The target was a histidine kinase from Coriobacteriia.

Target sequence: MTLDHTDRTELLREGGIDHREAMERFCGNEALYERLALKFLDDPHFAELEQALSNEDAQAAYRAAHSLKGVAGNLSLRRLYDQSCRLCDALRASDLGAAERILPDARAAYDAVIRTLNQLRG

Starting binder sequence: MKFEDLSPDQQKRFKAKHASYRRRLFNLADSYFLNRFGPDASAGQRQEIYGLMEEGLADPAKFEQVARELAAE

Co-folded model of the target and the binder:
């Protein structure tokens, strides 16, 4: 089933993905964007973030959050990007407590992206 | 509308737009690659991402659209 532009924009918006920004970044190449975005399904950084927080390793958690922020920015995953910025700020200060308080919001944003990308893949 | 149907000035502008798109996409690929894999990523990881960018740049529909836009000016 092929989604039209309006349906695709609405689907991506539900995942916290800024489709307009993505098209600006990808020079209007929808197919190219989708192919690269679908590789996010294999991105390890959120799992690495959770593992590092479980180990109370603020440096490893910061590295994972920083990578996640960068990838989310490249792919216009706006909601996840915003939560990753909050995580980076807390973890730069080694504030594990603040990071743990942010994590539920970040997990919700991450899960929304994953659900959306699985629907896009079909 | 084919590239060959464009005037010499339109062909020059077509080539400039193509070069601009290539620059923008490869700058994006550089940033994505570094964020996703870091500076020590393998040649296979690099080929995977940069190969996607080359495939996107080779899409004839995109550049037929650019040619149509230039011809309409």
């Amino acid at each position: 089933m092929t989604l039209d532009h309006t349906d695709r924009t609405e689907l991506l918006r539900e995942g916290g993905i800024d489709h307009r920004e993505a098209m600006e970044r990808f020079c209007g190449n929808e197919a190219l964007y989708e192919r690269l975005a679908l590789k996010f399904l294999d991105d390890p950084h959120f799992a690495e973030l959770e593992q590092a927080l479980s180990n109370e390793d603020a440096q490893a958690a910061y590295r994972a959050a920083h990578s996640l922020k960068g990838v989310a920015g490249n792919l216009s995953l706006r909601r996840l990007y915003d939560q990753s910025c909050r995580l980076c700020d807390a973890l730069r200060a080694s504030d594990l407590g603040a990071a743990e308080r942010i994590l539920p919001d970040a997990r919700a944003a991450y899960d929304a992206v994953i659900r959306t990308l699985n629907q896009l893949r079909g | 509308m084919k590239f060959e149907d464009l005037s010499p000035d339109q062909q020059k502008r077509f080539k400039a737009k193509h070069a601009s798109y290539r620059r923008r996409l490869f700058n994006l690929a550089d940033s994505y690659f570094l964020n996703r894999f870091g500076p020590d990523a393998s040649a296979g990881q690099r080929q995977e991402i940069y190969g996607l960018m080359e495939e996107g740049l080779a899409d004839p529909a995109k550049f037929e659209q650019v040619a149509r836009e230039l011809a309409a000016e």

All complex structures were predicted, and each effect on binding was computed from those models rather than measured.

## Trial 1: Leu28Arg

Leu28Arg, in binder helix 1, was predicted to weaken binding greatly relative to the starting design, which remained the reference. The leucine had rested against target Arg25, Phe26 and Asn74. Arginine formed a hydrogen bond to the Arg25 backbone, but left Asn74 and placed its positive charge near that of Arg25. Hydrogen bonds from other binder residues to target Glu24, Gly70 and Asn74 also disappeared. Repulsion and disturbed packing probably outweighed the gains, which included a salt bridge from binder Arg36 to target Asp42.

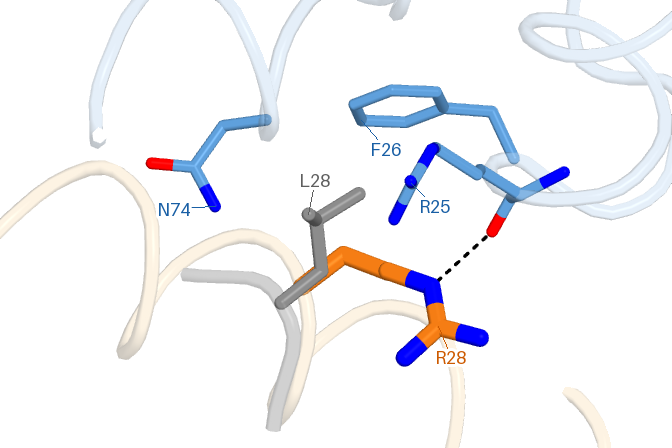
Leu28Arg, with the old side chain in gray, the new one in orange, and target Arg25, Phe26 and Asn74 in blue. These views use one predicted model apiece and draw its polar contacts as dashes; the text goes by what most predictions agree on, which may be fewer bonds.

## Trial 2: Gln10Glu

Gln10Glu left predicted affinity essentially unchanged and was not retained. Neither glutamine nor glutamate made persistent contact with the target from this part of helix 1, so the added negative charge apparently had little bearing on the interface.

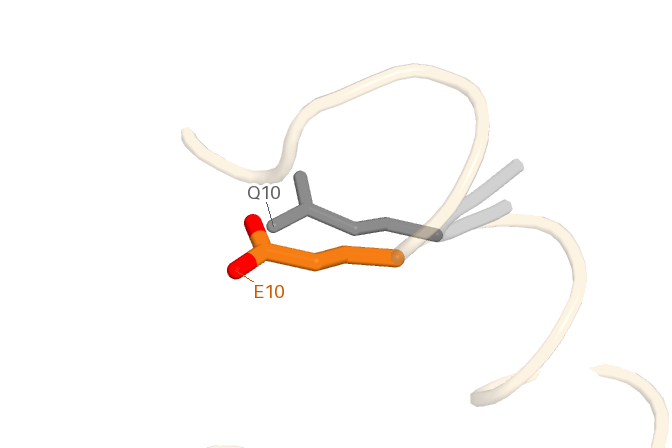
Gln10Glu, with no target residue near enough to be drawn.

## Trial 3: Asn35Ile

With Asn35Ile, in helix 1, predicted affinity decreased. The asparagine had lain against target Gly70 and Val71 while hydrogen bonding to the Gly70 backbone and to Asn74. Isoleucine preserved the packing and reached target Ser67, but its hydrocarbon side chain could not replace those bonds. The backbone of binder Tyr32 also lost its bond to Asn74. The site appeared to favor a polar amide over extra nonpolar surface, and Asn35 was kept.

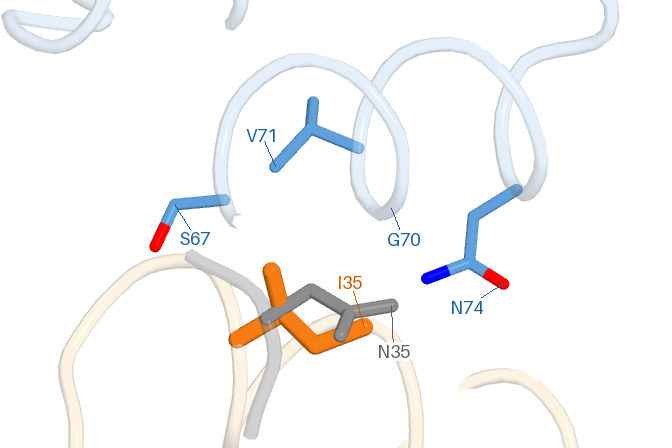
Asn35Ile beside target Ser67, Gly70, Val71 and Asn74.

## Trial 4: Arg24Gly

Arg24Gly caused a large decrease in predicted affinity and was discarded. From helix 1, the arginine had contacted target Cys27 and donated a hydrogen bond to the backbone of target Glu24, whereas glycine made no lasting contact. Farther along the helix, binder Asn35 lost its hold on target Gly70 and Val71, and binder Tyr32 gained contact with Val71 but lost its backbone bond to target Asn74. Glycine both removes a side chain and tends to destabilize helices, which may explain why the changes spread.

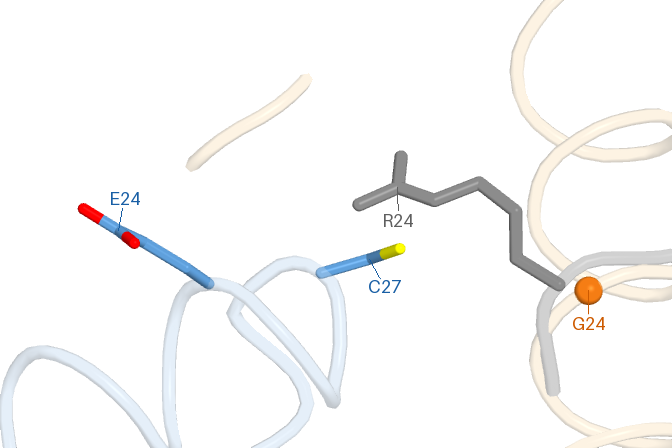
Arg24Gly with target Glu24 and Cys27.

## Trial 5: Glu48Trp

Glu48Trp, in helix 2, had no appreciable effect on predicted binding, and the reference stood. The glutamate had formed a salt bridge with target Lys39. Tryptophan gave this up but stayed against Lys39 and also reached target Leu36. Binder Ile49 shifted from Lys39 to Leu36, and the backbone bond from binder Tyr32 to target Asn74 was lost. Either the new nonpolar contacts compensated, or the lost interactions had contributed little.

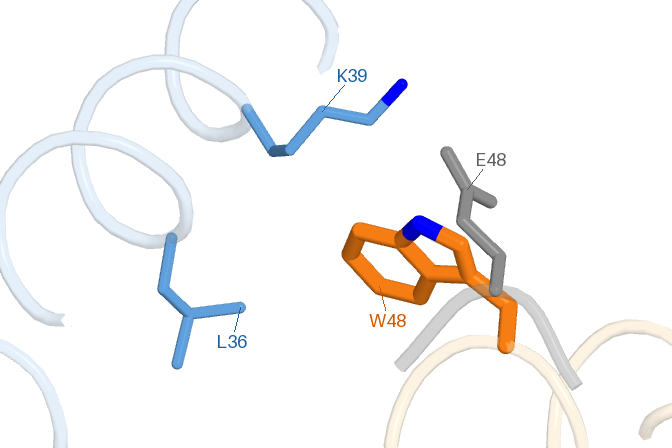
Glu48Trp next to target Leu36 and Lys39.

## Trial 6: Ile49Arg

The helix 2 substitution Ile49Arg was predicted to weaken binding substantially and was not adopted. Isoleucine had leaned on target Lys39, whose long side chain offers nonpolar surface beneath its charged tip. Arginine found no stable partner on the target, and binder Met53 lost contact with target Leu32. A long, positive side chain was probably poorly accommodated near the lysine and may have unsettled the neighboring packing.

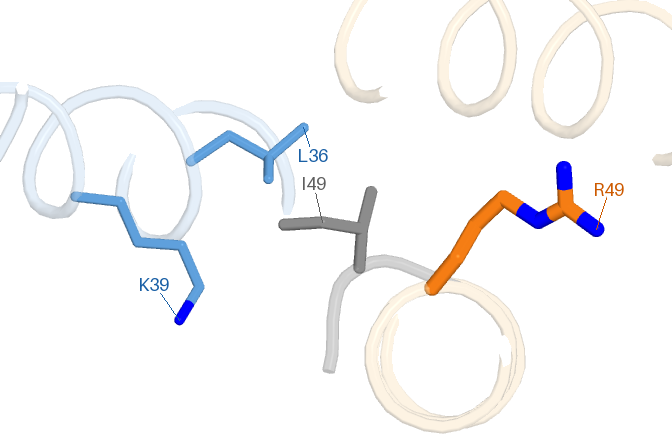
Ile49Arg with target Leu36 and Lys39.

## Trial 7: Leu52Met

Predicted affinity was about the same with Leu52Met, so leucine stayed in the reference. Both side chains extended from helix 2 to meet target Arg35, Leu36 and Lys39. Methionine is hydrophobic and close to leucine in volume, which likely allowed it to cover the same surface without adding anything.

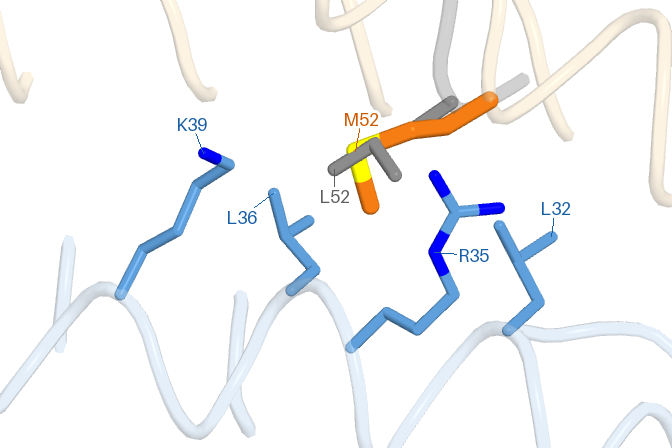
Leu52Met among target Leu32, Arg35, Leu36 and Lys39.

## Trial 8: Lys62Glu

Lys62Glu, in helix 3, lowered predicted affinity and was set aside. The lysine had hydrogen bonded to the backbone of Cys27 in a target loop. Glutamate made no sustained contact, and binder Ile49 also parted from target Lys39. Lysine can donate a hydrogen bond to a backbone carbonyl while a carboxylate cannot, a plausible reason for the loss.

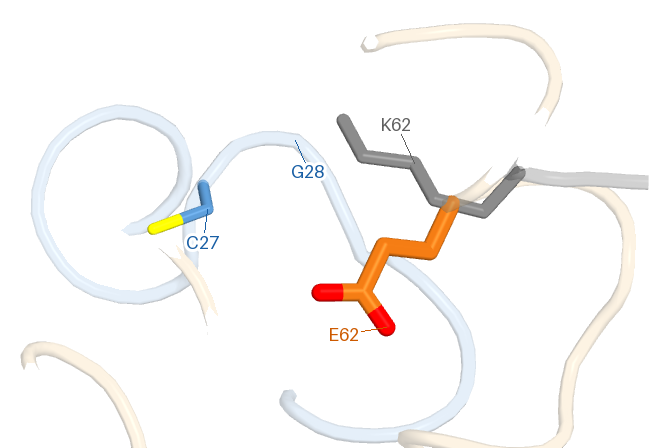
Lys62Glu near target Cys27 and Gly28.

## Trial 9: Arg24Tyr

Arg24Tyr was predicted to weaken binding, leaving the reference as it was. Tyrosine maintained the contact with target Cys27, added one with target Arg25, and hydrogen bonded to the backbone of Arg25 in place of that of Glu24. These contacts alone did not explain the decrease. The positive charge or flexibility of arginine may have mattered near the acidic target Glu24.

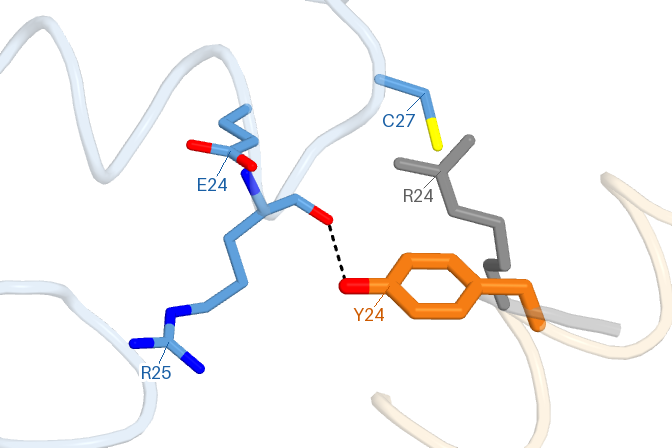
Arg24Tyr alongside target Glu24, Arg25 and Cys27.

## Trial 10: Phe33Ile

Phe33Ile, in helix 1, was predicted to strengthen binding, and this variant became the reference. Neither residue engaged the target consistently, and the only change at the interface was loss of the backbone hydrogen bond from binder Tyr32 to target Asn74. The contacts therefore did not account for the gain. The smaller side chain may have altered packing within the binder.

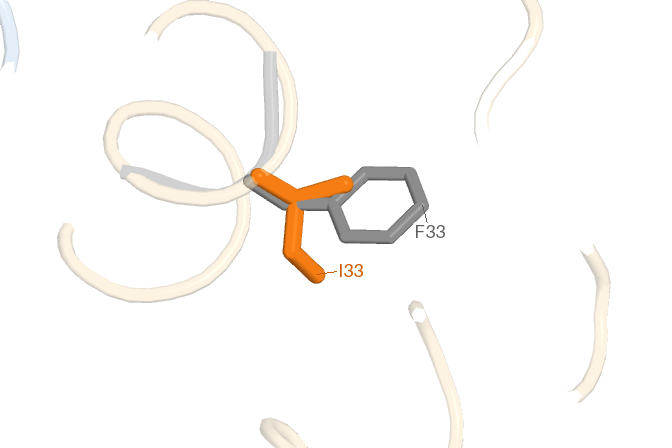
Phe33Ile, with no target residue within drawing distance.

## Trial 11: Arg24Lys

On the Phe33Ile background, Arg24Lys made little difference to predicted affinity and was not carried forward. Lysine still lay against target Cys27 but lacked the hydrogen bond to the backbone of target Glu24, suggesting that this bond was dispensable. Together with the glycine and tyrosine results, this pointed to a preference for a long, flexible, positively charged side chain at binder position 24.

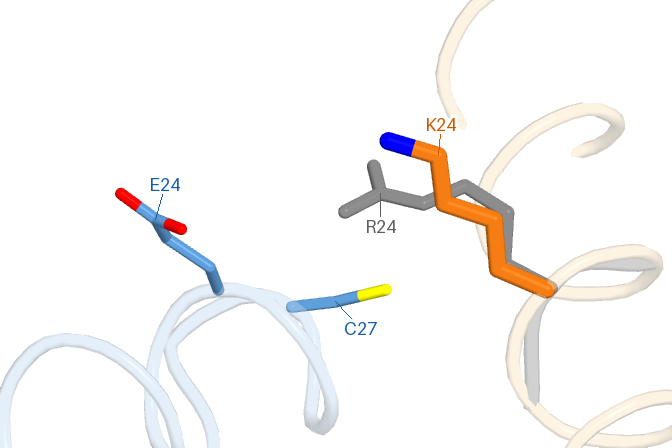
Arg24Lys with target Glu24 and Cys27.

## Trial 12: Tyr32Asp

Predicted affinity decreased with Tyr32Asp, in helix 1, and the tyrosine was retained. It had sat against target Leu36 and Asn74, which the much shorter aspartate only grazed. Binder Asn35 lost its hydrogen bond to Asn74, while binder Arg36 exchanged its bond to the target Asp42 backbone for one to the Leu36 backbone and lost packing with target Asp43. Binder Met53 gained contact with Leu36. A small charged group probably could not fill the space of the aromatic ring or support the polar contacts nearby.

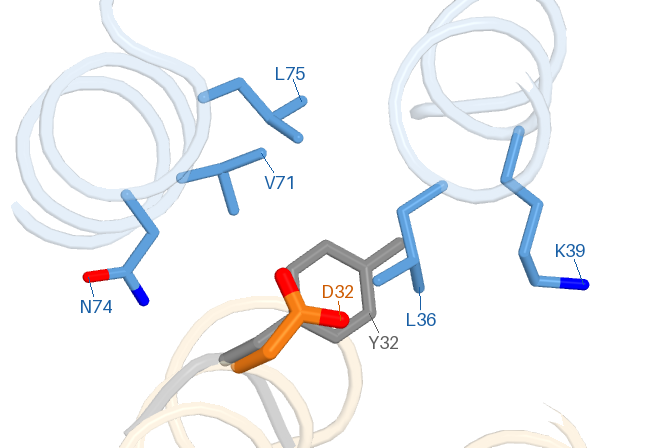
Tyr32Asp amid target Leu36, Lys39, Val71, Asn74 and Leu75.

## Trial 13: Leu28Lys

Leu28Lys was predicted to weaken binding and was not kept. Lysine touched target Arg25 but no longer met Phe26 or Asn74. Binder Leu25 also separated from target Cys27, although binder Lys62 gained packing there. Both positive residues tried at position 28 had thus fared worse than leucine, consistent with a site that prefers nonpolar surface against Phe26 and disfavors like charge beside Arg25.

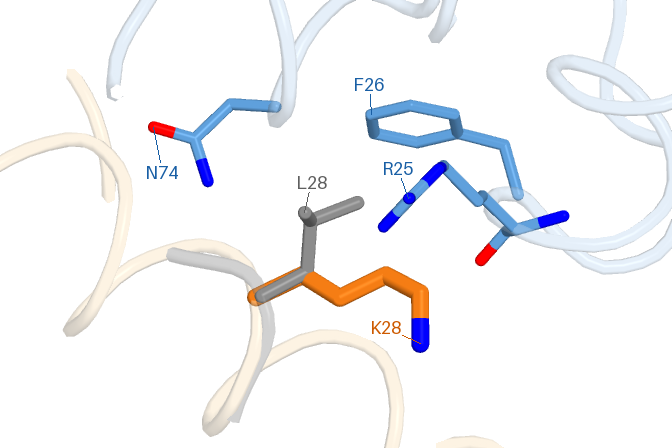
Leu28Lys beside target Arg25, Phe26 and Asn74.

## Trial 14: Met53Ile

Met53Ile, in helix 2, was roughly neutral for predicted binding, and the reference kept methionine. Isoleucine contacted target Leu32 as methionine had, with no changes elsewhere. This hydrophobic contact seemed to accept a branched side chain as readily as an unbranched one.

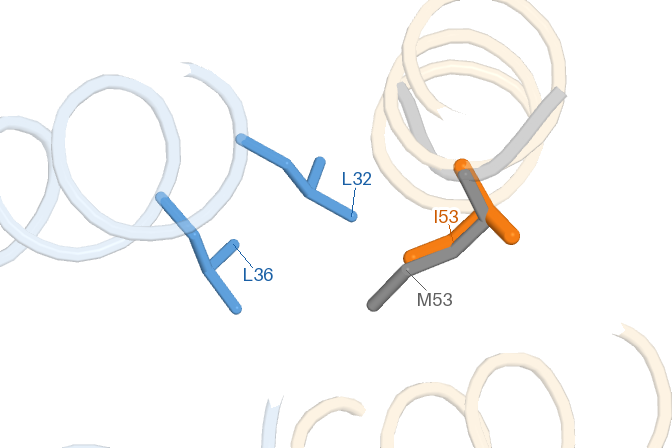
Met53Ile with target Leu32 and Leu36.

## Trial 15: Asp40Asn

Asp40Asn produced no clear change in predicted affinity and was not incorporated. The position lay in a binder loop, where neither residue interacted steadily with the target. Removing the charge while preserving the shape appeared to matter little there.

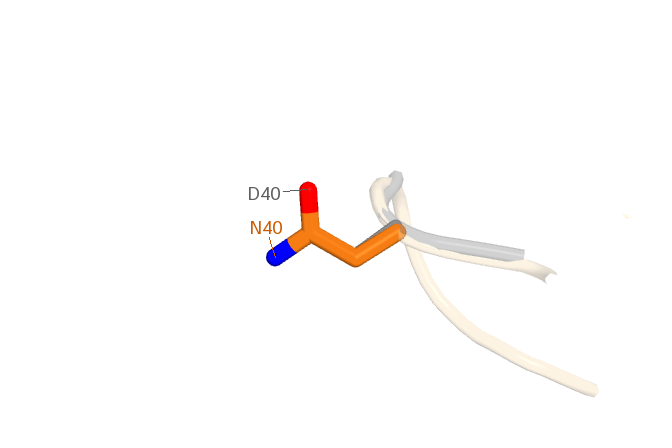
Asp40Asn, with no target residue close enough to appear.

## Trial 16: Phe63Leu

With Phe63Leu, in helix 3, predicted affinity increased, and the substitution joined Phe33Ile in the reference. Neither phenylalanine nor leucine had a persistent target contact, and the rest of the interface was unchanged, so the contacts offered no explanation. As at position 33, a smaller aliphatic residue replaced an aromatic one, possibly changing how the binder helices settled together.

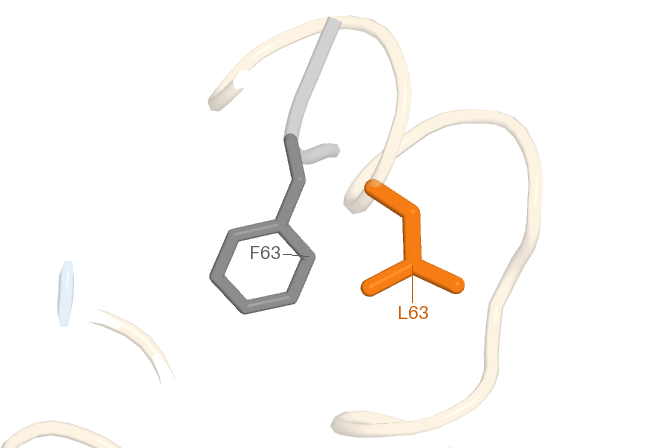
Phe63Leu, with no target residue near enough to be shown.

## Trial 17: Gly56Leu

Gly56Leu, in helix 2, sharply decreased predicted affinity and was rejected. The glycine backbone had hydrogen bonded to Asn29 in a target loop. Leucine gained contact with target Leu32, but the Asn29 bond disappeared and binder Leu52 lost contact with target Leu36. The absence of a side chain probably allowed a close approach that the bulk of leucine prevented.

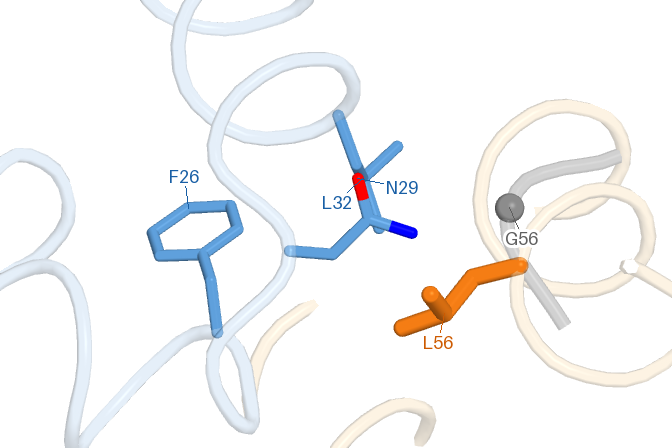
Gly56Leu near target Phe26, Asn29 and Leu32.

## Trial 18: Glu48Lys

Glu48Lys left predicted binding much as it was, and the reference was unchanged. The salt bridge to target Lys39 gave way to a close pairing of positive charges, and binder Leu52 lost contact with target Leu36. These changes looked unfavorable and did not explain the neutral result. Since tryptophan had also been tolerated, the salt bridge probably contributed little, perhaps because water screened the charges.

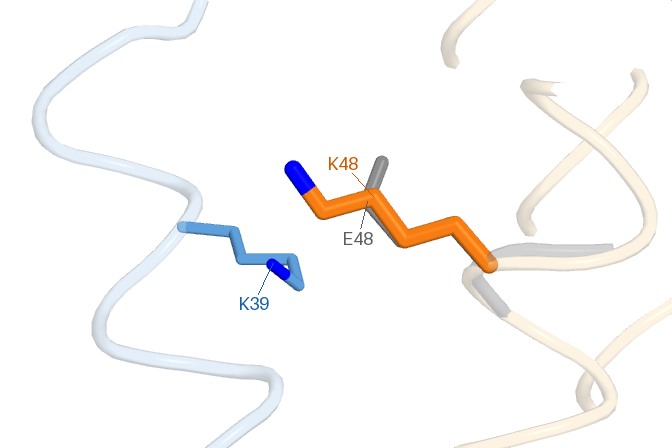
Glu48Lys next to target Lys39.

## Final design and interface preferences

The best design overall was Phe33Ile+Phe63Leu, which was predicted to bind far more strongly than the starting design.

Final binder sequence: MKFEDLSPDQQKRFKAKHASYRRRLFNLADSYILNRFGPDASAGQRQEIYGLMEEGLADPAKLEQVARELAAE

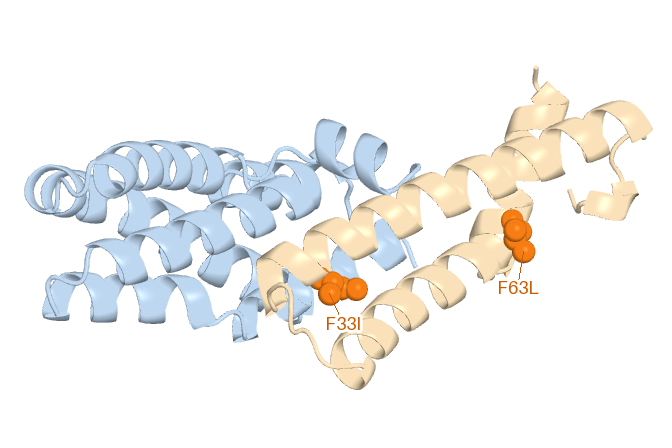
The final complex, with the target in pale blue, the binder in pale orange, and the side chains changed by Phe33Ile+Phe63Leu as orange spheres.

The predictions favored a hydrophobic contact surface bordered by hydrogen bonds. On binder helix 1, this meant nonpolar Leu28 against target Phe26, bulky Tyr32 against target Leu36 and Asn74, and the amide of Asn35 bonded to target Gly70 and Asn74. Around target Cys27, the models preferred arginine or lysine at binder position 24, and lysine over glutamate at position 62. Binder Tyr21, Leu25, Ser31, Arg36 and Glu55 also contacted the target, but their preferences were not tested.

On binder helix 2, the predictions favored hydrophobic residues at positions 49, 52 and 53, facing the target helix from Leu32 to Lys39, and glycine at position 56 beside target Asn29. Conservative exchanges were tolerated at binder positions 52 and 53, and position 48 accepted very different side chains. Away from the contact surface, isoleucine at 33 and leucine at 63 were preferred to phenylalanine.

By these predictions, the changes most important to avoid were arginine at binder position 28 or 49, glycine at 24 and bulk at 56, followed by tyrosine at 24, lysine at 28, an acidic residue at 32 or 62, and a nonpolar replacement for Asn35.